Interviewer: What surface does this 68-residue minibinder cover on its target, a DUF1794 domain-containing protein from Bacteroidota?

Target sequence: MKRQIFVIILLIYFQPAYSQGNTFYQFDFLIGNWVGSGVDIDKNKSEISASYSYTMGNTYIEVNHHSEIEKKNKKFKNEVHDDWGMISYDKQRGVYIYRQFNIEGYYNQFILIDSLSNENTIVFESEQTENFLTEGKFRLIVKKINNFEIETFLDLVSTGKEISYGKNKLIKEE

Starting binder: MEKVILSEEQEERVKRIFKKVLKDEIGIDEDYSEIGRVAKALLYAYADESDEELEKEARKLVKKLKKL

Predicted starting complex, target first:
């Protein structure tokens, strides 16, 4: 009986302390390393790895994605896409910002859309780009399936319409 | 907001017009880059428009690709 009370108290104590004072607690399920695969609108298949980690004293979440797209046409090199960035909180605007830099030289700045997000869904929408198309907006949607599985989507938004550009299924490593 | 759902015919029509415009404006048959594929995908929002309107929008997108 006392041992059960100790375990329950430890779990309760541990959970509140873990979440308290954490500006990024809604992203905690993402922290770690992920592997999986994706399919885009043109039926291209990709192998994906990603990582999300706290950095600089938990001031930011560093984000890395690596994908390799299988090329069916032997005239073309295998396609590798890398992006890197950080999720930050802008206190003045009261928004989470994801800044993403691509290996191709593209830059995309996204803000979290609170009205479309919840415990199991994170929606980022582009607000600024460099060296990329300015037509439309890009949505990065992350859906939590469980503690070790997520689905991610890239949607294009143009002229009041949504275009499903790609979907990935990722499993947490470890 | 309306989700784009294309028939095979609509998808092939958009791809055909985009390919034509790529050839006309840039001189290539396909653009396999990520930004080129995104430009093509944005054109699916116009899949219900006339050939004339679809080609007009495709030219706008491809001209911007030339600058990037």
């Amino acid at each position: 009986m006392k041992r059960q009370i100790f375990v329950i108290i430890l779990l309760i104590y541990f959970q509140p302390a873990y979440s308290q004072g954490n500006t990024f607690y809604q992203f905690d399920f993402l922290i770690g390393n992920w592997v999986g695969s994706g399919v885009d609108i043109d039926k291209n298949k990709s192998e994906i790895s990603a990582s999300y980690s706290y950095t600089m004293g938990n001031t930011y979440i560093e984000v890395n994605h690596h994908s390799e797209i299988e090329k069916k046409n032997k005239k073309f090199k295998n396609e590798v896409h890398d992006d890197w960035g950080m999720i930050s909180y802008d206190k003045q605007r009261g928004v989470y910002i994801y800044r993403q830099f691509n290996i191709e030289g593209y830059y995309n700045q996204f803000i979290l859309i609170d009205s479309l997000s919840n415990e199991n869904t994170i929606v980022f929408e582009s607000e600024q780009t460099e060296n990329f198309l300015t037509e439309g907006k890009f949505r990065l949607i992350v859906k939590k399936i469980n503690n070790f599985e997520i689905e991610t989507f890239l949607d294009l938004v143009s002229t009041g319409k949504e275009i499903s550009y790609g979907k990935n299924k990722l499993i947490k490593e470890e | 907001m309306e989700k784009v759902i294309l028939s095979e015919e609509q998808e092939e029509r958009v791809k055909r017009i985009f390919k034509k415009v790529l050839k006309d404006e840039i001189g290539i048959d396909e653009d396999y880059s990520e930004i080129g594929r995104v430009a093509k995908a944005l054109l699916y929002a116009y899949a219900d428009e006339s050939d004339e309107e679809l080609e007009k929008e495709a030219r706008k997108l491809v001209k911007k690709l030339k600058k990037l």

Designer: It covers several strands and their loops. The binder's second helix lies across a hydrophobic patch formed by target Phe132, Leu133, Phe138, Leu156 and Tyr165, while its N-terminus hydrogen-bonds to the backbone of target Gly160 and Glu162. All structures and binding effects here are computed, not measured.

Interviewer: What does the first round, Tyr32Trp, do?

Designer: It ranks lower than the start. Tyrosine in this binder loop rests against target Phe76, whereas the larger tryptophan leaves that ring and only grazes target Asp42.

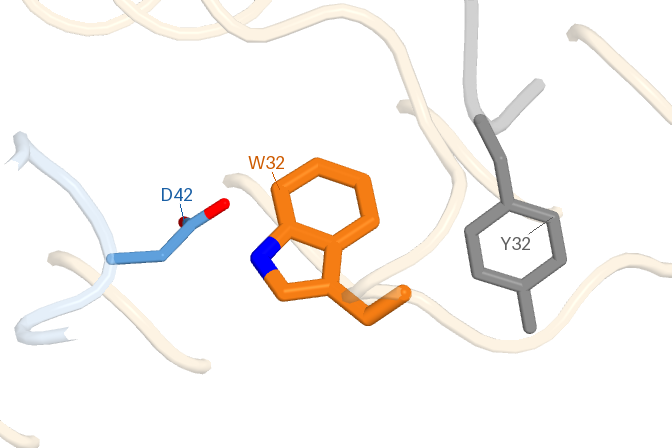
Tyr32Trp near target Asp42, with the old binder overlaid on the new pose, the old side chain gray, the new orange and target residues blue. In every panel, a dashed line is a polar contact in that particular model; the text counts only contacts that most of the models share.

Interviewer: And Lys64Glu, in the third helix?

Designer: Computed binding goes up, making this the best design so far. Lysine's salt bridge to target Glu135 disappears, but glutamate contacts target Leu133 and hydrogen-bonds to both the backbone and side chain of target Thr134. That loop seems to suit a hydrogen-bond acceptor.

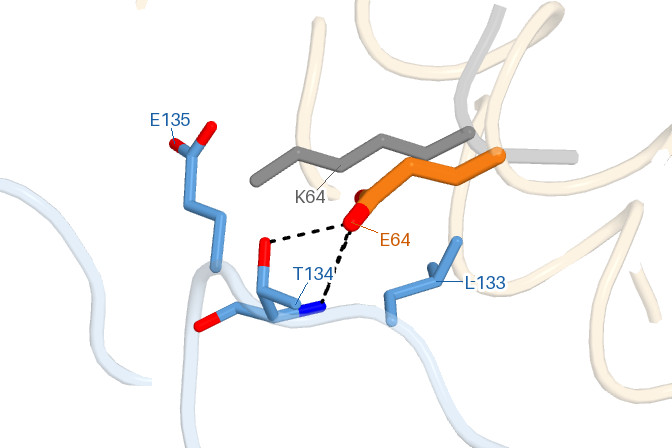
Lys64Glu beside target Leu133, Thr134 and Glu135.

Interviewer: Building on that, what about Ser33Thr/Glu64Lys?

Designer: The pair is expected to hurt. Binder position 33 hardly meets the target either way. Lysine regains the bridge to target Glu135 but lacks the bond to target Thr134's backbone, a plausible cost.

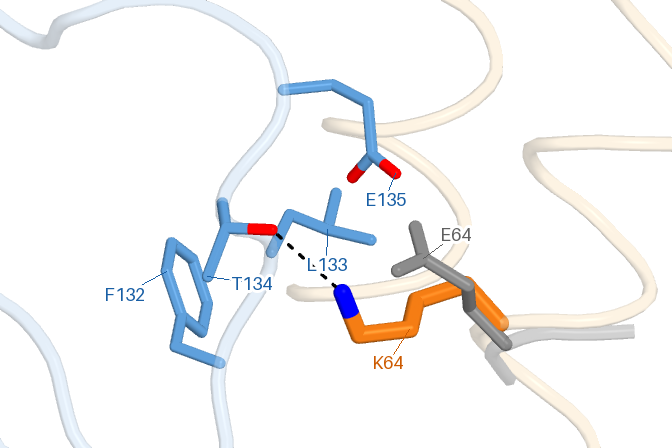
Glu64Lys with target Leu133, Thr134 and Glu135.

Interviewer: How does Met1Asp/Val38Asn fare?

Designer: It ranks far lower, and the binder cannot be placed reliably. Binder Met1 ordinarily lies against target Val157 and Lys161, and binder Val38 sits amid the hydrophobic patch. Polar replacements probably suit these sites poorly, though either mutation could be responsible.

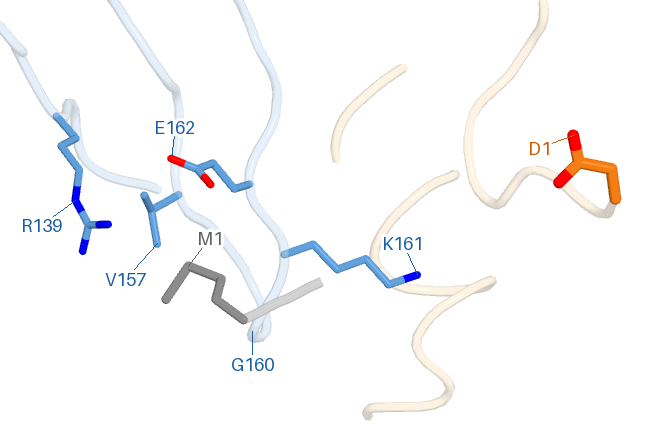
Met1Asp, overlaid on the earlier pose, near target Val157, Lys161 and Glu162.

Interviewer: What about Ala45Trp/Glu64Lys?

Designer: Computed binding drops sharply. Alanine touches target Lys161, and tryptophan reaches further, to target residues including Leu156 and Ile163. However, the bonds to target Thr134 vanish, and binder Glu34 loses its bonds to target Glu104 and Tyr165. The extra bulk may shift the helix, but its effect isn't isolated.

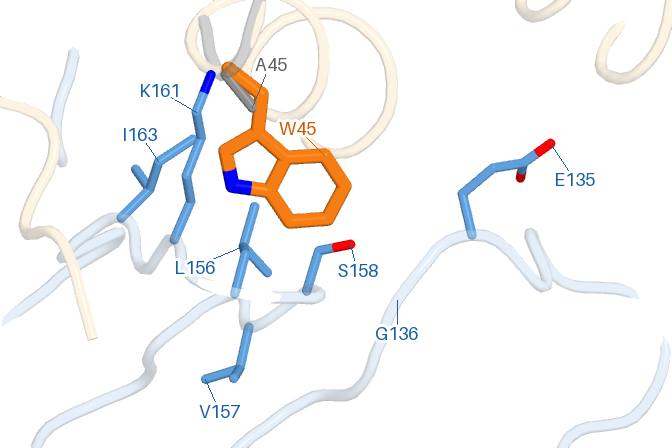
Ala45Trp among target Glu135, Leu156, Lys161 and Ile163.

Interviewer: And Glu57Leu, in the third helix?

Designer: It is predicted to be damaging. Leucine removes a negative charge near target Glu135, which looks attractive, but finds no lasting contact itself. Binder Glu64 also loses touch with target Leu133. The contacts don't clearly explain this result.

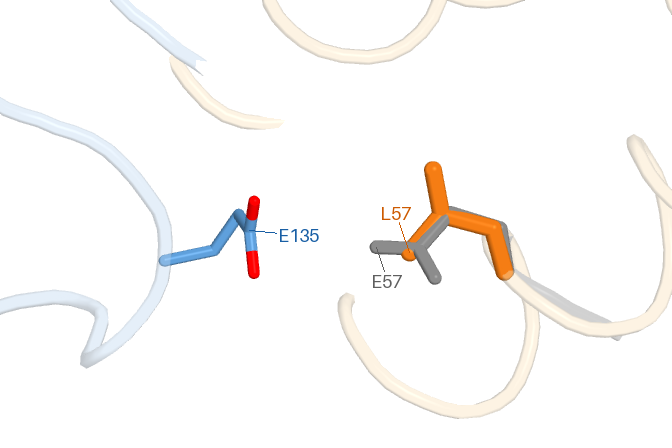
Glu57Leu near target Glu135.

Interviewer: What happens with Ala41Glu?

Designer: Computed binding falls steeply, leaving no trustworthy pose. This second-helix alanine sits against target Tyr165, where a longer, charged side chain probably lacks both room and water.

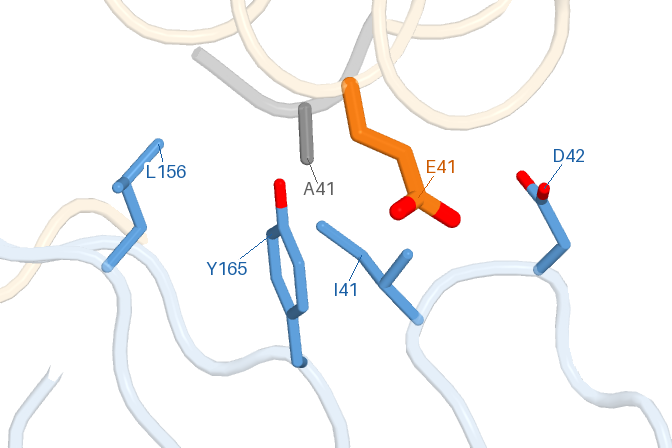
Ala41Glu with target Ile41, Asp42, Leu156 and Tyr165.

Interviewer: And Leu42Gly/Glu64Leu?

Designer: That is expected to hurt badly. Glycine gives up most of the contact with target Leu156 and may loosen the helix. Leucine at 64 still meets target Leu133, but its side chain cannot hydrogen-bond to target Thr134. Both losses could matter.

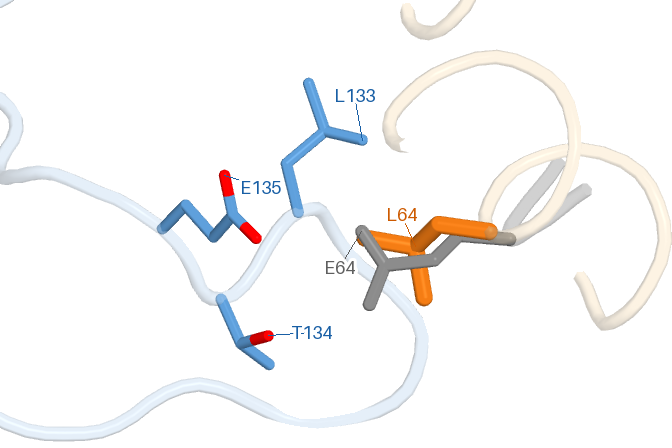
Glu64Leu beside target Leu133, Thr134 and Glu135.

Interviewer: What does Glu2Gln/Tyr32Arg do?

Designer: The ranking is essentially unchanged, so neither is kept. Glutamine preserves the bonds to target Gly160 and Glu162, which use only backbone atoms. Arginine loses tyrosine's contact with target Phe76 and brings positive charge near target Lys71, without an evident net cost.

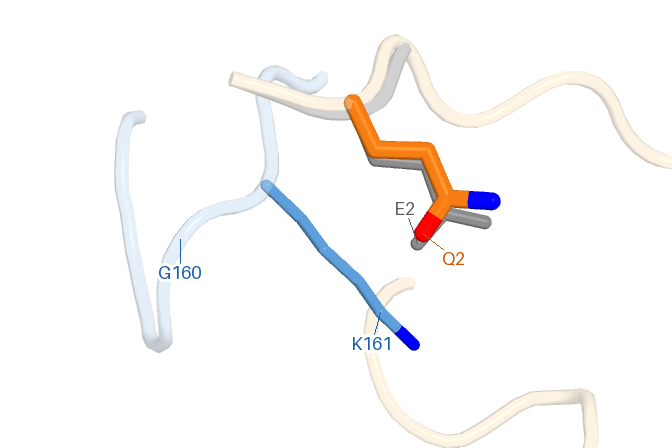
Glu2Gln beside target Gly160 and Lys161.

Interviewer: How about Glu34Ala/Glu57Leu?

Designer: It ranks lower. Binder Glu34, in the second helix, contacts target His81 and Tyr106 and hydrogen-bonds to target Tyr165, while alanine scarcely reaches that surface. But Glu57Leu alone also ranks lower, so the alanine's share is unknown.

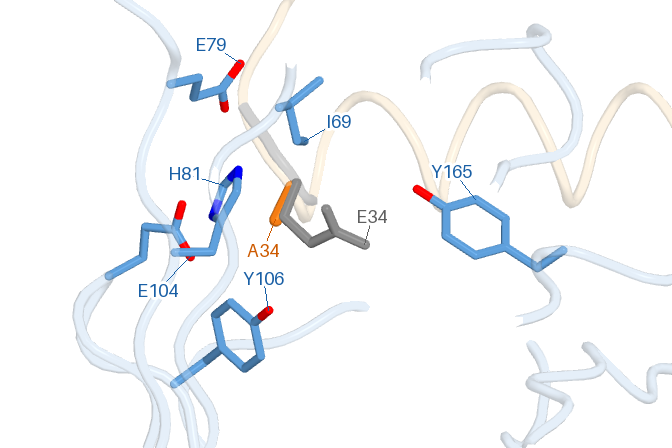
Glu34Ala among target His81, Glu104, Tyr106 and Tyr165.

Interviewer: And Glu34Met/Ala45Lys?

Designer: The pair is predicted to be tolerated, without gain, and isn't kept. Methionine trades glutamate's contacts for target Phe138. Lysine adds a salt bridge to target Glu135 and hydrogen bonds to target Ser158 and Thr159. Gains and losses may cancel.

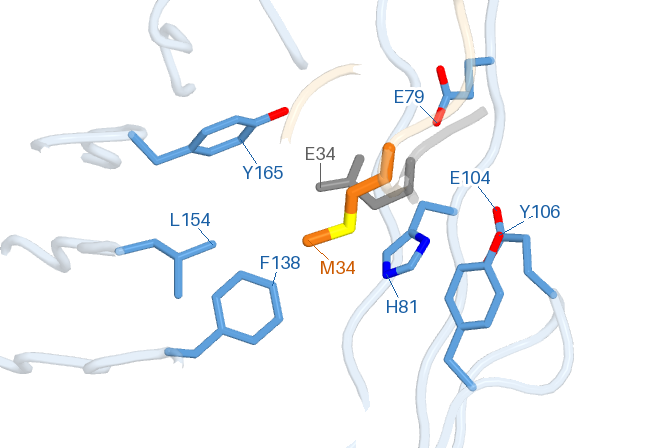
Glu34Met among target His81, Tyr106, Phe138 and Tyr165.

Interviewer: What comes of Lys3Arg/Ile35Lys?

Designer: Computed binding rises, and both join Glu64 in the best design so far. Where binder Lys3 only brushes the target, arginine forms salt bridges with target Asp155 and Glu162 and a hydrogen bond with target Ser164. Lysine at 35 keeps isoleucine's contact with target Phe132 but loses target Tyr106 and Leu133. Arginine looks the likelier contributor, though this round cannot separate them.

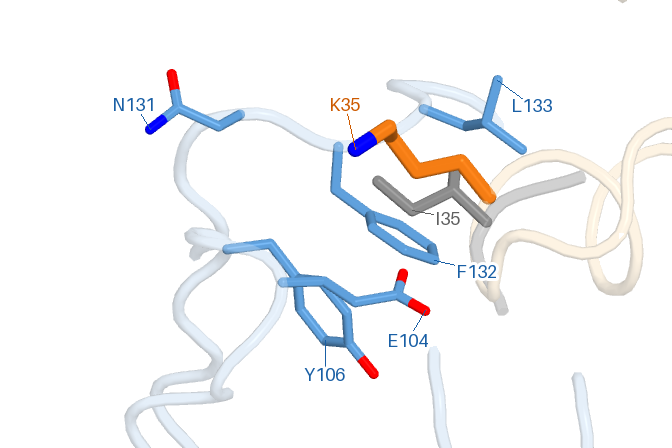
Ile35Lys near target Tyr106, Phe132 and Leu133.

Interviewer: From there, what about Arg3Lys/Glu64Lys?

Designer: Computed binding goes down. Position 3 loses its salt bridges, and position 64 exchanges its bonds to target Thr134 for a bridge to target Glu135, which apparently doesn't compensate.

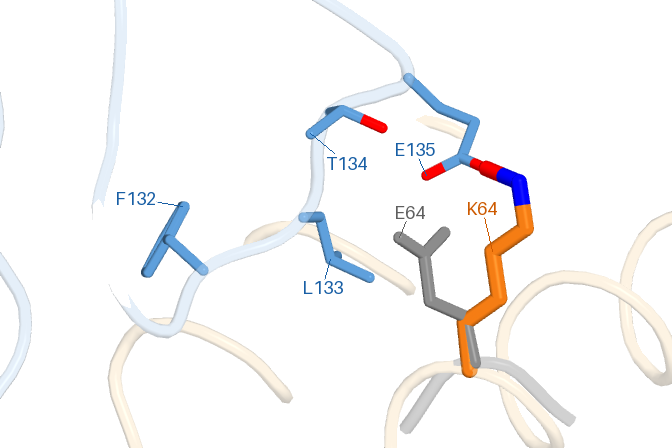
Glu64Lys beside target Phe132, Leu133, Thr134 and Glu135.

Interviewer: And Arg3Lys/Glu64Tyr?

Designer: This also ranks lower. Lysine bonds to target Ser164 but misses the acidic pair that arginine holds. Tyrosine lies against target Leu133 and Thr134 without glutamate's hydrogen bonds. Either loss might account for it.

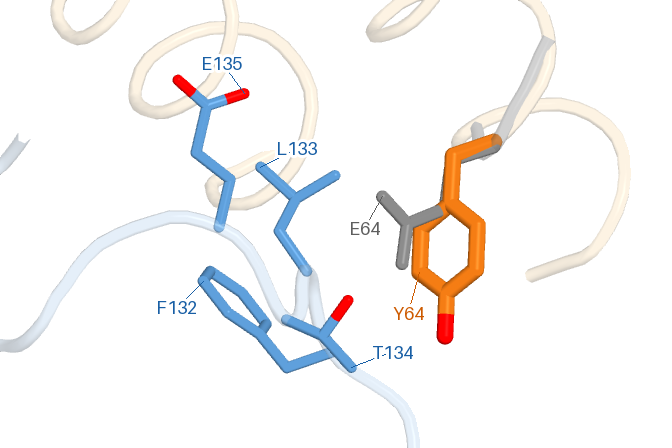
Glu64Tyr with target Leu133, Thr134 and Glu135.

Interviewer: How does Arg37Lys/Leu65Val compare?

Designer: It ranks about level and isn't carried forward. Lysine keeps arginine's contact with target Tyr165 but drops the bridge to target Glu79, and the shorter valine hardly reaches target Leu133. Neither lost interaction appears essential.

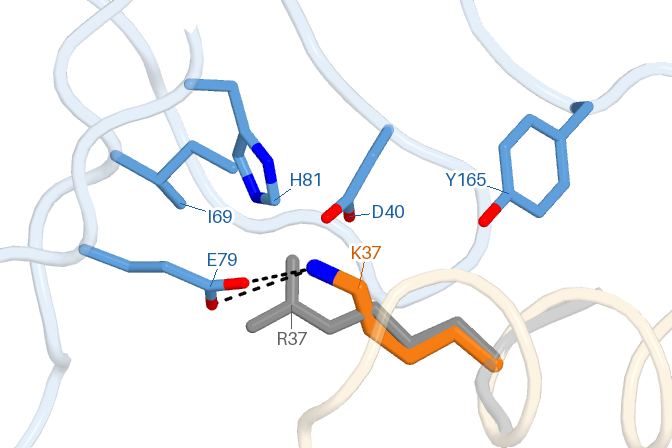
Arg37Lys near target Glu79, His81 and Tyr165.

Interviewer: What about Glu64Gln?

Designer: Computed binding holds steady, and glutamate stays. Glutamine makes the same hydrogen bonds to target Thr134, suggesting that these matter more than the negative charge.

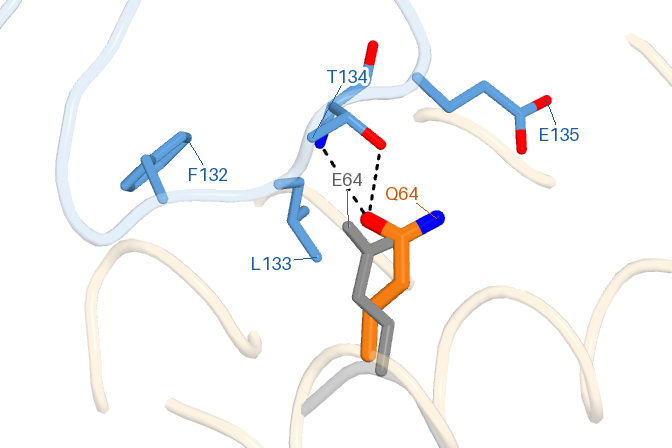
Glu64Gln beside target Leu133, Thr134 and Glu135.

Interviewer: And Arg3Phe/Ala39Pro?

Designer: It is predicted to be severely damaging. Phenylalanine touches target Glu162 and Ser164 but cannot replace arginine's polar interactions. Proline meets target Leu133 more fully than alanine does, yet probably distorts the second helix, and binder Lys35 loses target Phe132.

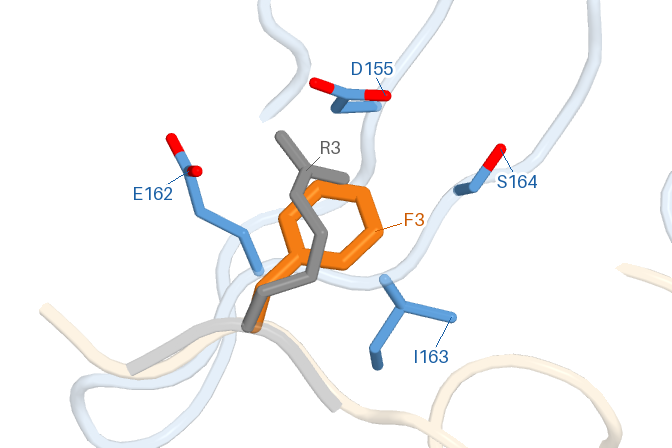
Arg3Phe near target Asp155, Glu162 and Ser164.

Interviewer: What does Tyr32Asp/Leu54Ile do?

Designer: It is predicted to be advantageous, and both are kept. Binder Tyr32 by now only skims target Glu79. Aspartate forms a salt bridge with target Lys71 and touches target Phe76, which may outweigh repulsion from Glu79. Neither residue at binder position 54 holds a target contact, though an effect through the fold remains possible.

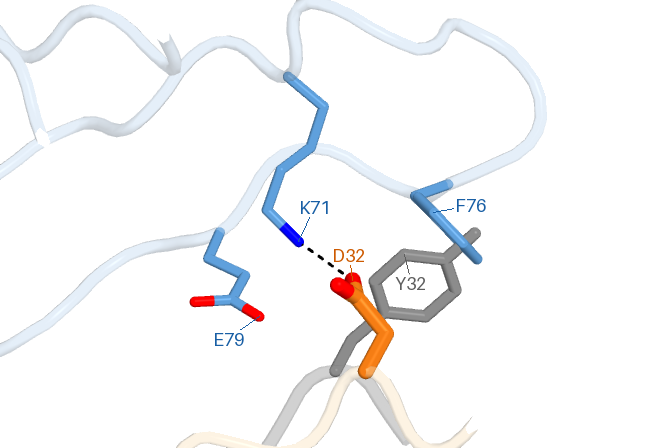
Tyr32Asp with target Lys71, Phe76 and Glu79.

Interviewer: Which design ranks highest overall?

Designer: The one carrying Lys3Arg/Tyr32Asp/Ile35Lys/Leu54Ile/Lys64Glu. It ranks far above the start, with a confidently predicted interface.

Its sequence: MERVILSEEQEERVKRIFKKVLKDEIGIDEDDSEKGRVAKALLYAYADESDEEIEKEARKLVKELKKL

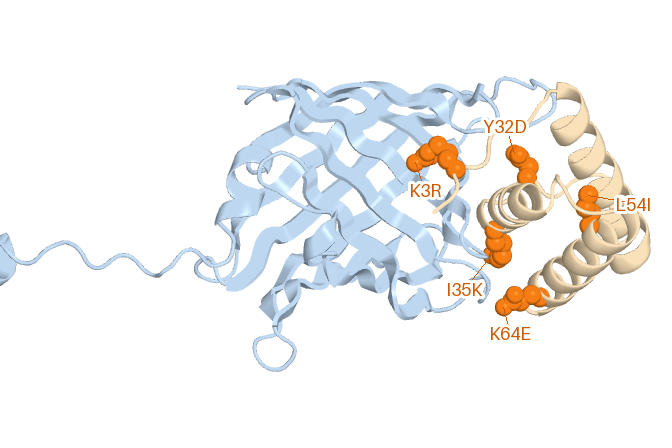
The final complex, with the target pale blue, the binder pale orange and side chains differing from the start as orange spheres.

Interviewer: So what does this target want from a binder?

Designer: The predictions favor a nonpolar helix face, with binder Val38 and Leu42 on the hydrophobic patch and a small Ala41 against target Tyr165. At the binder's N-terminus, they favor Met1 and backbone pairing through positions 2 and 4.

Around that core, they favor glutamate or glutamine at 64 to hydrogen-bond with target Thr134. Arginine at 3, facing target Asp155 and Glu162, and aspartate at 32, facing target Lys71, also look useful, though that evidence comes from paired mutations.

They disfavor glutamate at 41, tryptophan at 32 and leucine at 57. Paired mutations also argue, less directly, against polar replacements at 1 and 38, proline at 39, glycine at 42 and tryptophan at 45.